Target, a response regulator from Betaproteobacteria: MNLLFVEDDDDKAVRISEQIHKEFQTVTLVRSKSFDSALRNLVRNSKTIDGVILDMSMPNFDNSQEPPENFAGRDLLRQTKLRKIHKPTVVVTMLDLFGTPPAQLTLLELDQQLADEFAPSYLGIVYYSSAQESWKPALTDFIKKIQNYEDTDR

Starting binder, a nanobody (VHH): DVQLVESGGGSVQAGGSLRLSCAASGKTFSSYVYGWFRQAPGKEREGVAAGNADGRLTYYADSVKGRFTVSLDNAENTVYLQMNSLKPEDTALYYCAAALYFDLDDFKPSDIDYWGQGTQVTVSS

Here is the predicted structure of the unmutated complex.
């Protein structure tokens, strides 16, 4: 199973990759660090990518000096929907609040918005913290859902 | 802990072929992305080709497309690089490499977790 891993933070990427390889023998990770890279991979390699692990915050381009876009992951899901690229997707984020007041979203509100807009391909959201371990079993469960999604060959 | 041992290097005339092999030891062969890097004298190590265990994911540098083929043998835990139509500019020390994840857009040595010792390929005109 080949997963596109969209993550620009190297320390988070290493920890997530280690957890996935610990729990899964048959998962290969392909990494993108930007919106542009992730979209190019999904368009060019859609037949070989079976699912997506997606951060909400990422730069638009590789090696960008501008701050990451806080809703870039949502924008990627919208672009894949427009292109009819239906890949099972789990969001893994270090943020529990999104945007700025008064239009700020909680983690739960973002999860509901993504579920409403992108089901059935959007599977859910995982809160990541380097100080906590609760993301590990949560991510493992979502990857098992991706494995079962691939078996249905949509 | 993954150990990578290359073989199959040597000297060949331009237009010739070589097949490099890389024996991988470890229990998680199918979880890693495997690739080949090369380093010519006075140059930096550069990515050549990469592939994964299911064979659906491949990468080739533009300089080797159509001439080189990466493949994996899951039963033997072995990575191959078939090199055809060899040119003098292909002369380099070739390294087998394994990574927990792989950035195909920025195929660079700093993302590699395990390296082999290298095997020399020399192409004479």
């Amino acid at each position: 199973m080949n997963l596109l891993f969209v993550e620009d933070d190297d320390d988070k990427a290493v920890r997530i990759s280690e957890q996935i390889h610990k729990e899964f023998q048959t998962v290969t990770l392909v990494r993108s660090k930007s919106f542009d890279s992730a979209l190019r991979n999904l368009v060019r390699n859609s037949k070989t990518i079976d699912g997506v692990i997606l951060d909400m915050s990422m730069p638009n381009f590789d090696n960008s000096q501008e701050p990451p876009e806080n809703f870039a992951g949502r924008d990627l899901l919208r672009q894949t929907k427009l292109r009819k690229i239906h890949k099972p997707t789990v969001v893994v984020t270090m943020l529990d609040l999104f945007g700025t007041p008064p239009a700020q979203l909680t983690l739960l509100e973002l999860d509901q918005q993504l579920a409403d807009e992108f089901a059935p391909s959007y599977l859910g959201i995982v809160y990541y913290s380097s100080a906590q371990e609760s993301w590990k079993p949560a991510l493992t469960d979502f990857i098992k859902k991706i494995q079962n999604y691939e078996d249905t060959d949509r | 802990d993954v150990q990578l041992v290359e073989s199959g290097g040597g000297s060949v005339q331009a237009g010739g072929s070589l097949r490099l092999s890389c024996a991988a030891s470890g229990k998680t062969f199918s979880s890693y992305v495997y690739g080949w890097f090369r380093q010519a004298p006075g140059k930096e190590r550069e990515g050549v080709a990469a592939g994964n265990a299911d064979g659906r994911l491949t990468y080739y540098a533009d300089s080797v497309k159509g001439r080189f083929t990466v493949s994996l043998d899951n039963a033997e835990n072995t990575v191959y690089l078939q090199m055809n139509s060899l040119k003098p500019e292909d002369t380099a020390l070739y390294y087998c490499a394994a990574a927990l994840y792989f950035d195909l857009d920025d195929f660079k040595p700093s993302d590699i977790d395990y390296w082999g010792q290298g095997t020399q390929v020399t192409v004479s005109s």

Residues are numbered sequentially along each chain, not by an antibody scheme. The structures and effects described here come from a computational model and are plausible but untested predictions.

The site centres on the target strand that carries T28, L29, V30 and R31. The binder's CDR3 pairs with this strand and reaches the helical residues H21, S37 and R40. CDR1 meets H21 and the loop at F24 and Q25, while CDR2 lies against N2, T28, V30 and the loop bearing T48 and D50. Each candidate is one mutation of the binder, compared with the baseline, the best design so far.

## Candidate 1: F102L

In silico, F102L should raise affinity for the target. In CDR3, phenylalanine and leucine make the same main-chain hydrogen bonds to target L29 and R31, so the ring is not needed for pairing. Elsewhere, binder L100 gains packing on target S17 and binder R56 gains a hydrogen bond to T48, while binder S31 loses several contacts. The smaller hydrophobic side chain may let the loop settle better. F102L enters the baseline.

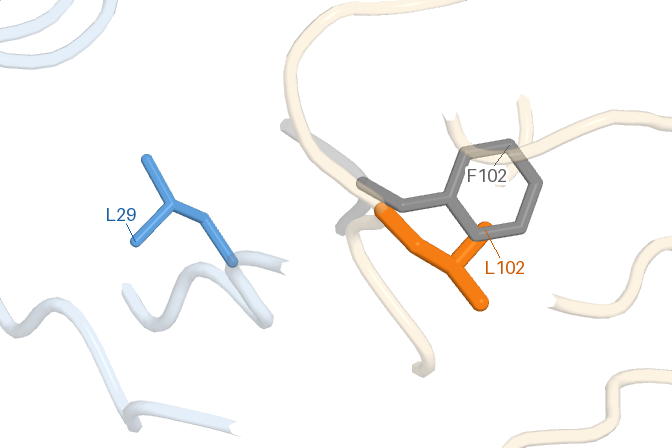
F102L beside target L29, with the old side chain in gray, the new one in orange and the target in blue. Here and below, any dashes link polar atoms that lie close in one sampled model; the text follows the consensus of the predictions, so the two can differ.

## Candidate 2: D105R

Note on D105R: predicted binding drops sharply. The CDR3 aspartate forms a salt bridge with target R40 and a hydrogen bond with S37, although it lies near the like-charged D62. Arginine pairs with D62 and rests against S37, but gives up both original bonds. The R40 pairing appears to be worth more, and a positive charge near R40 may add repulsion. D105 is retained.

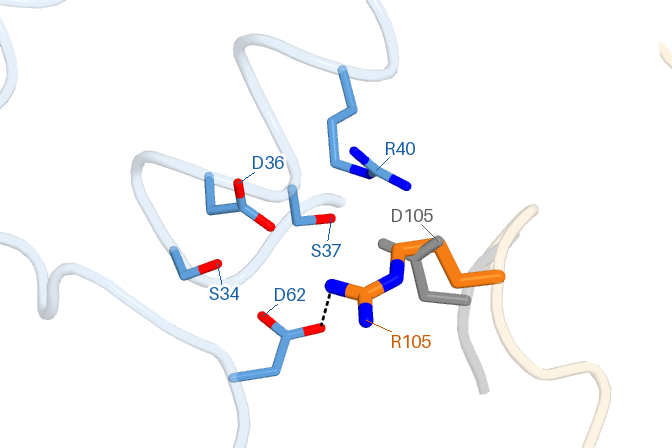
D105R with target S37, R40 and D62.

## Candidate 3: R56V

Engineered into the baseline, the R56V mutation is expected to loosen binding. This CDR2 arginine forms a salt bridge with target D50 and hydrogen bonds with the main chain of K47 and T48. Valine keeps only the packing on T48. Being short and nonpolar, it cannot supply the charge or the donors that this loop seems to favor. R56 stays.

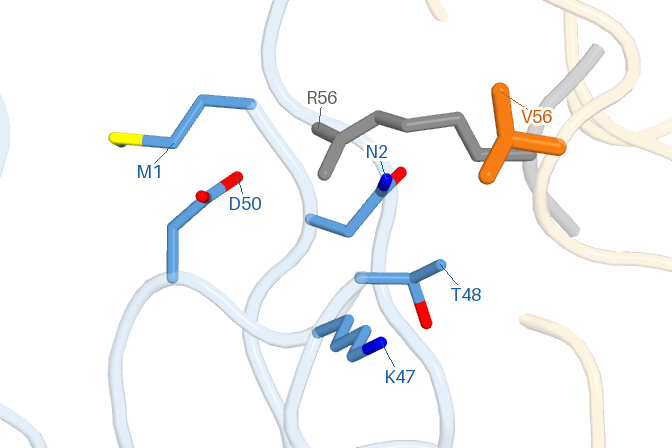
R56V with target K47, T48 and D50.

## Candidate 4: S31Q

In the model, S31Q lowers affinity. The CDR1 serine sits against target Q25, and their main chains share a hydrogen bond. Glutamine replaces that bond with others to H21, F24 and Q25, and packs on H21, while binder R56 loses its bond to K47. The longer side chain may disturb the close approach of the two backbones at a cost its new contacts do not repay. S31 is kept.

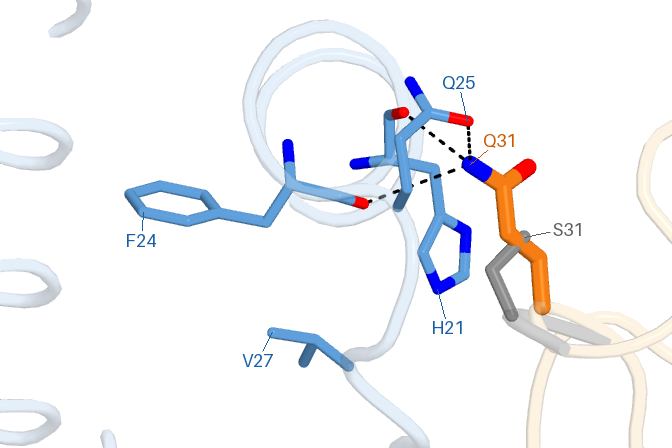
S31Q with target H21, F24 and Q25.

## Candidate 5: S31Y

Note on S31Y: computed binding falls steeply. Tyrosine packs on target H21 and bonds to its main chain, but abandons Q25. In CDR2, R56 also loses its hydrogen bonds to K47 and T48. Together with the glutamine result, this suggests that bulk at position 31 shifts the binder out of its preferred seat. The baseline is unchanged.

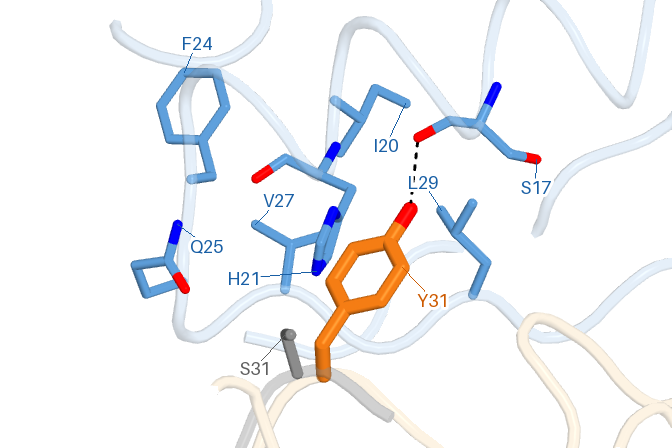
S31Y with target H21, F24 and Q25.

## Candidate 6: Y101G

Introducing Y101G is predicted to loosen binding greatly. The CDR3 tyrosine lies over target L29 and R31 and forms a hydrogen bond with R31. With glycine the model finds no reliable placement, so the new contacts cannot be described. Loss of the ring's packing and a more flexible loop are both plausible causes. The mutation is discarded.

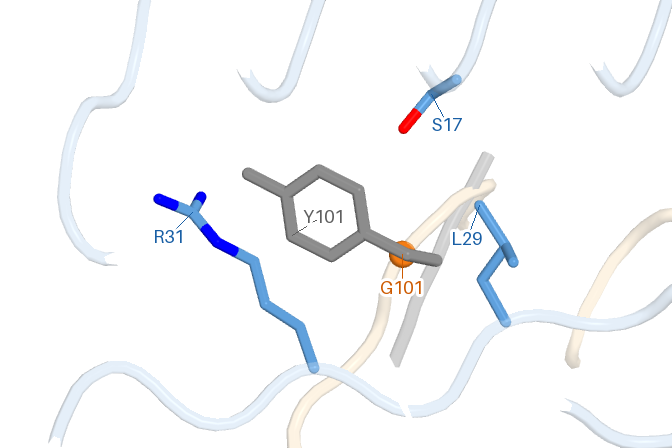
Y101G with target S17, L29 and R31.

## Candidate 7: D54Y

In silico, D54Y should lower affinity considerably. The CDR2 aspartate forms a hydrogen bond with target N2, whereas tyrosine loses this bond and leans on T26. One lost bond does not obviously explain so large an effect. The ring may suit this polar patch poorly, or the aspartate may help shape its own loop. D54 remains.

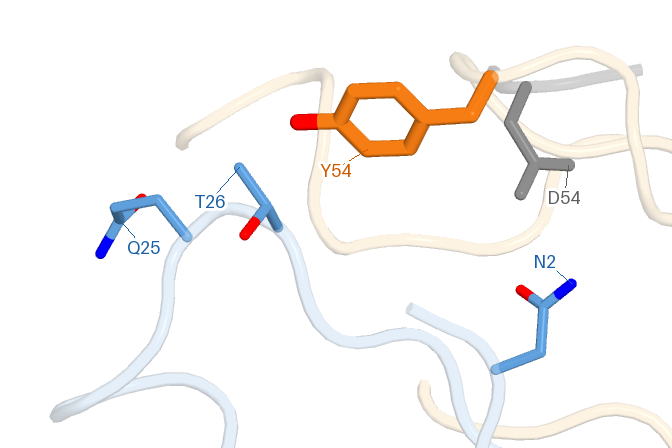
D54Y with target N2, Q25 and T26.

## Candidate 8: N52G

Note on N52G: predicted binding stays about level. This CDR2 asparagine forms hydrogen bonds with target N2 and T28 and packs on T28, which glycine only grazes. Binder S31 meanwhile gains contacts with target H21. Either these compensate, or the asparagine's bonds contribute little, as is common when water can take their place. The baseline keeps N52.

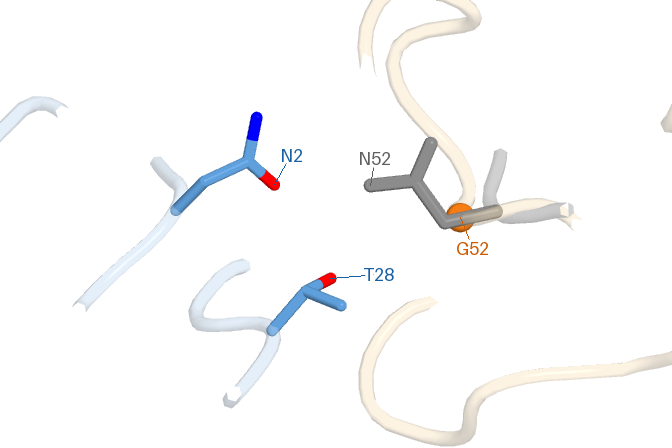
N52G with target N2 and T28.

## Candidate 9: Y101W

Placed in the baseline, Y101W tightens modelled binding. Tryptophan keeps the packing on target L29 and R31 and extends it to A13, V14 and S17 in the neighbouring helix. The tyrosine's hydrogen bond to R31 disappears, as does the one between binder D105 and target S37. Read alongside the glycine result, this suggests that position 101 rewards a broad ring spanning helix and strand more than a hydroxyl. Y101W is carried forward with F102L.

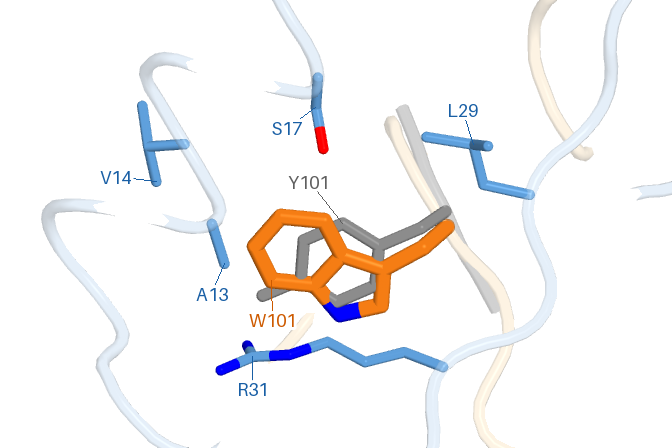
Y101W with target A13, V14, S17, L29 and R31.

## Candidate 10: D105R

In silico, D105R should greatly lower affinity in the W101 background. Arginine again exchanges the salt bridge with target R40 for one with D62. This baseline already lacks the S37 hydrogen bond, which points more firmly to the charge pairing with R40 as what matters. D105 is again retained.

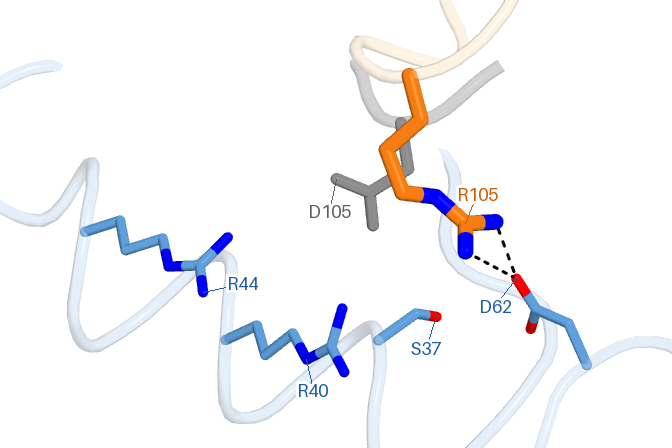
D105R with target S37, R40, R44 and D62.

## Candidate 11: Y34R

Note on Y34R: predicted binding goes up. Neither side chain at this CDR1 position makes a lasting contact with the target. Other binder residues adjust: S30 packs on Q25, the S31 main chain bonds to T28 and L100 reaches V14, while N52 loses its bond to T28. The effect is presumably indirect, perhaps through the positioning of the loops, but the contacts do not establish a mechanism. Y34R joins the baseline.

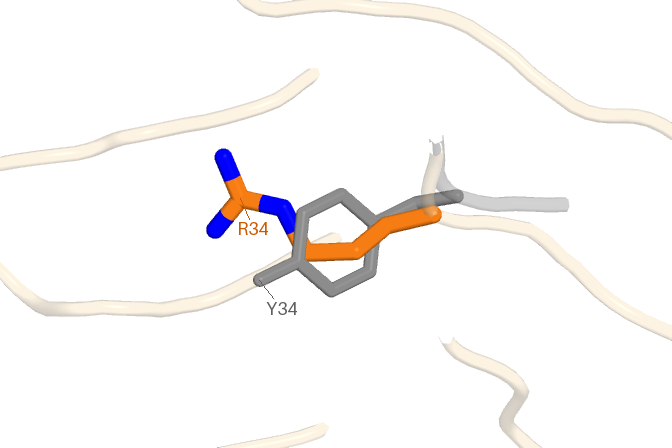
Y34R, with no target residue near enough to be drawn.

## Candidate 12: L102N

Engineered into the baseline, L102N is expected to loosen binding markedly. The main-chain hydrogen bonds to target L29 and R31 are lost, and asparagine merely brushes L29, V30 and R31. Binder S30 and S31 also stop packing on Q25, and L57 on V30. Since phenylalanine and leucine both support the pairing, a hydrophobic side chain probably helps hold this backbone in place. L102 stays.

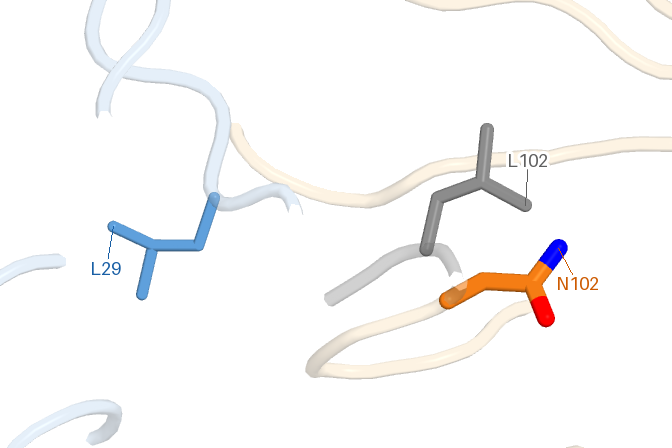
L102N beside target L29.

## Candidate 13: S30T

In the model, S30T leaves affinity essentially unaltered. The CDR1 serine packs on target Q25, whereas threonine makes only marginal contact. That packing therefore seems to contribute little. The mutation is not adopted.

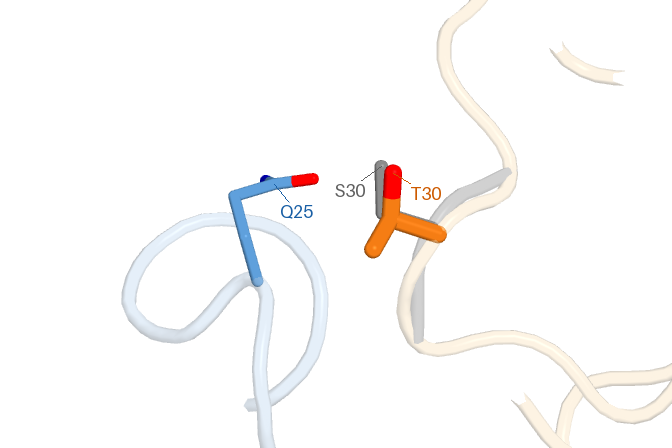
S30T beside target Q25.

## Candidate 14: Y32M

Note on Y32M: computed binding goes down. This CDR1 tyrosine packs against target H21, which methionine hardly reaches. Nearby contacts rearrange, including loss of the bond from binder S31 to target T28. A flat, rigid ring probably supports the histidine better than a flexible chain does. Y32 is kept.

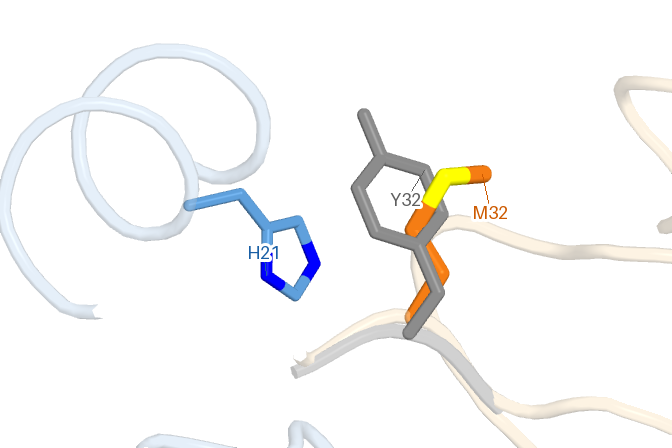
Y32M beside target H21.

## Candidate 15: S30H

Built into the baseline, S30H is predicted to preserve binding. Histidine, like threonine, gives up most of the contact with target Q25, while binder N52 regains its hydrogen bond to T28. Position 30 appears tolerant of both size and shape. The baseline stands.

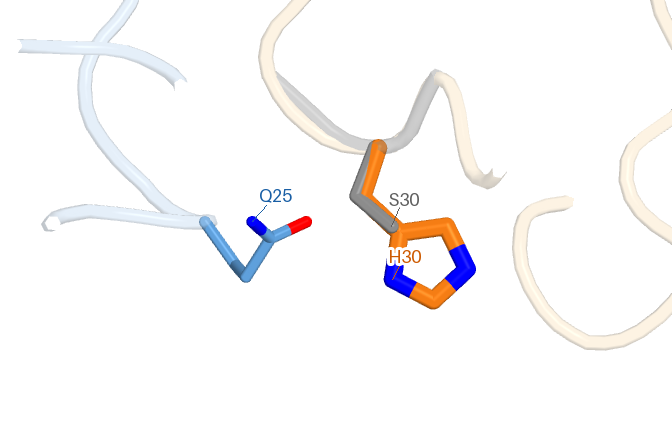
S30H beside target Q25.

## Final design

The best design carries Y34R+Y101W+F102L. It is predicted to bind far better than the starting nanobody, and its interface is modelled with confidence.

Final sequence: DVQLVESGGGSVQAGGSLRLSCAASGKTFSSYVRGWFRQAPGKEREGVAAGNADGRLTYYADSVKGRFTVSLDNAENTVYLQMNSLKPEDTALYYCAAALWLDLDDFKPSDIDYWGQGTQVTVSS

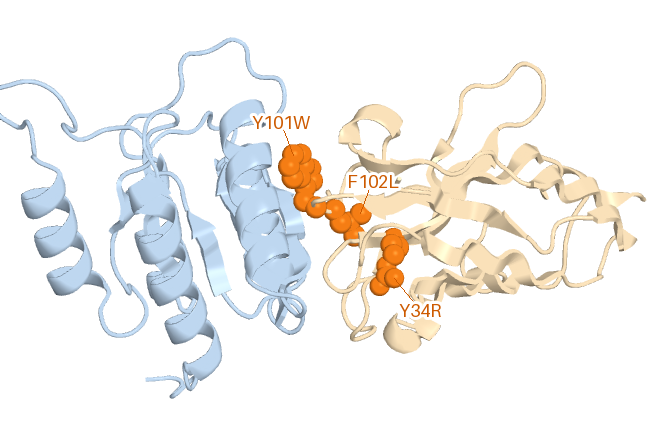
The final complex, with the target in pale blue, the binder in pale orange and the side chains that differ from the start as orange spheres.

The predictions favor an interface built around CDR3. Binder position 101 calls for a large aromatic, with tryptophan covering target A13, V14, S17, L29 and R31. Position 102 calls for a hydrophobic residue, leucine ahead of phenylalanine, whose main chain pairs with L29 and R31. On either side, binder L100 packs along the helix from V14 to H21, and L104 on V30, although neither was varied.

Around this core, the model prefers an acid at 105 facing target R40, arginine at 56 facing D50, a ring at 32 against H21 and a small residue at 31. It also prefers aspartate to tyrosine at 54 and arginine to tyrosine at 34, for less clear reasons. Positions 30 and 52 tolerate the substitutions tried. The predictions argue against glycine at 101, asparagine at 102, charge reversal at 105, loss of the charge at 56 and added bulk at 31 or 54, even where the replacement makes new contacts of its own.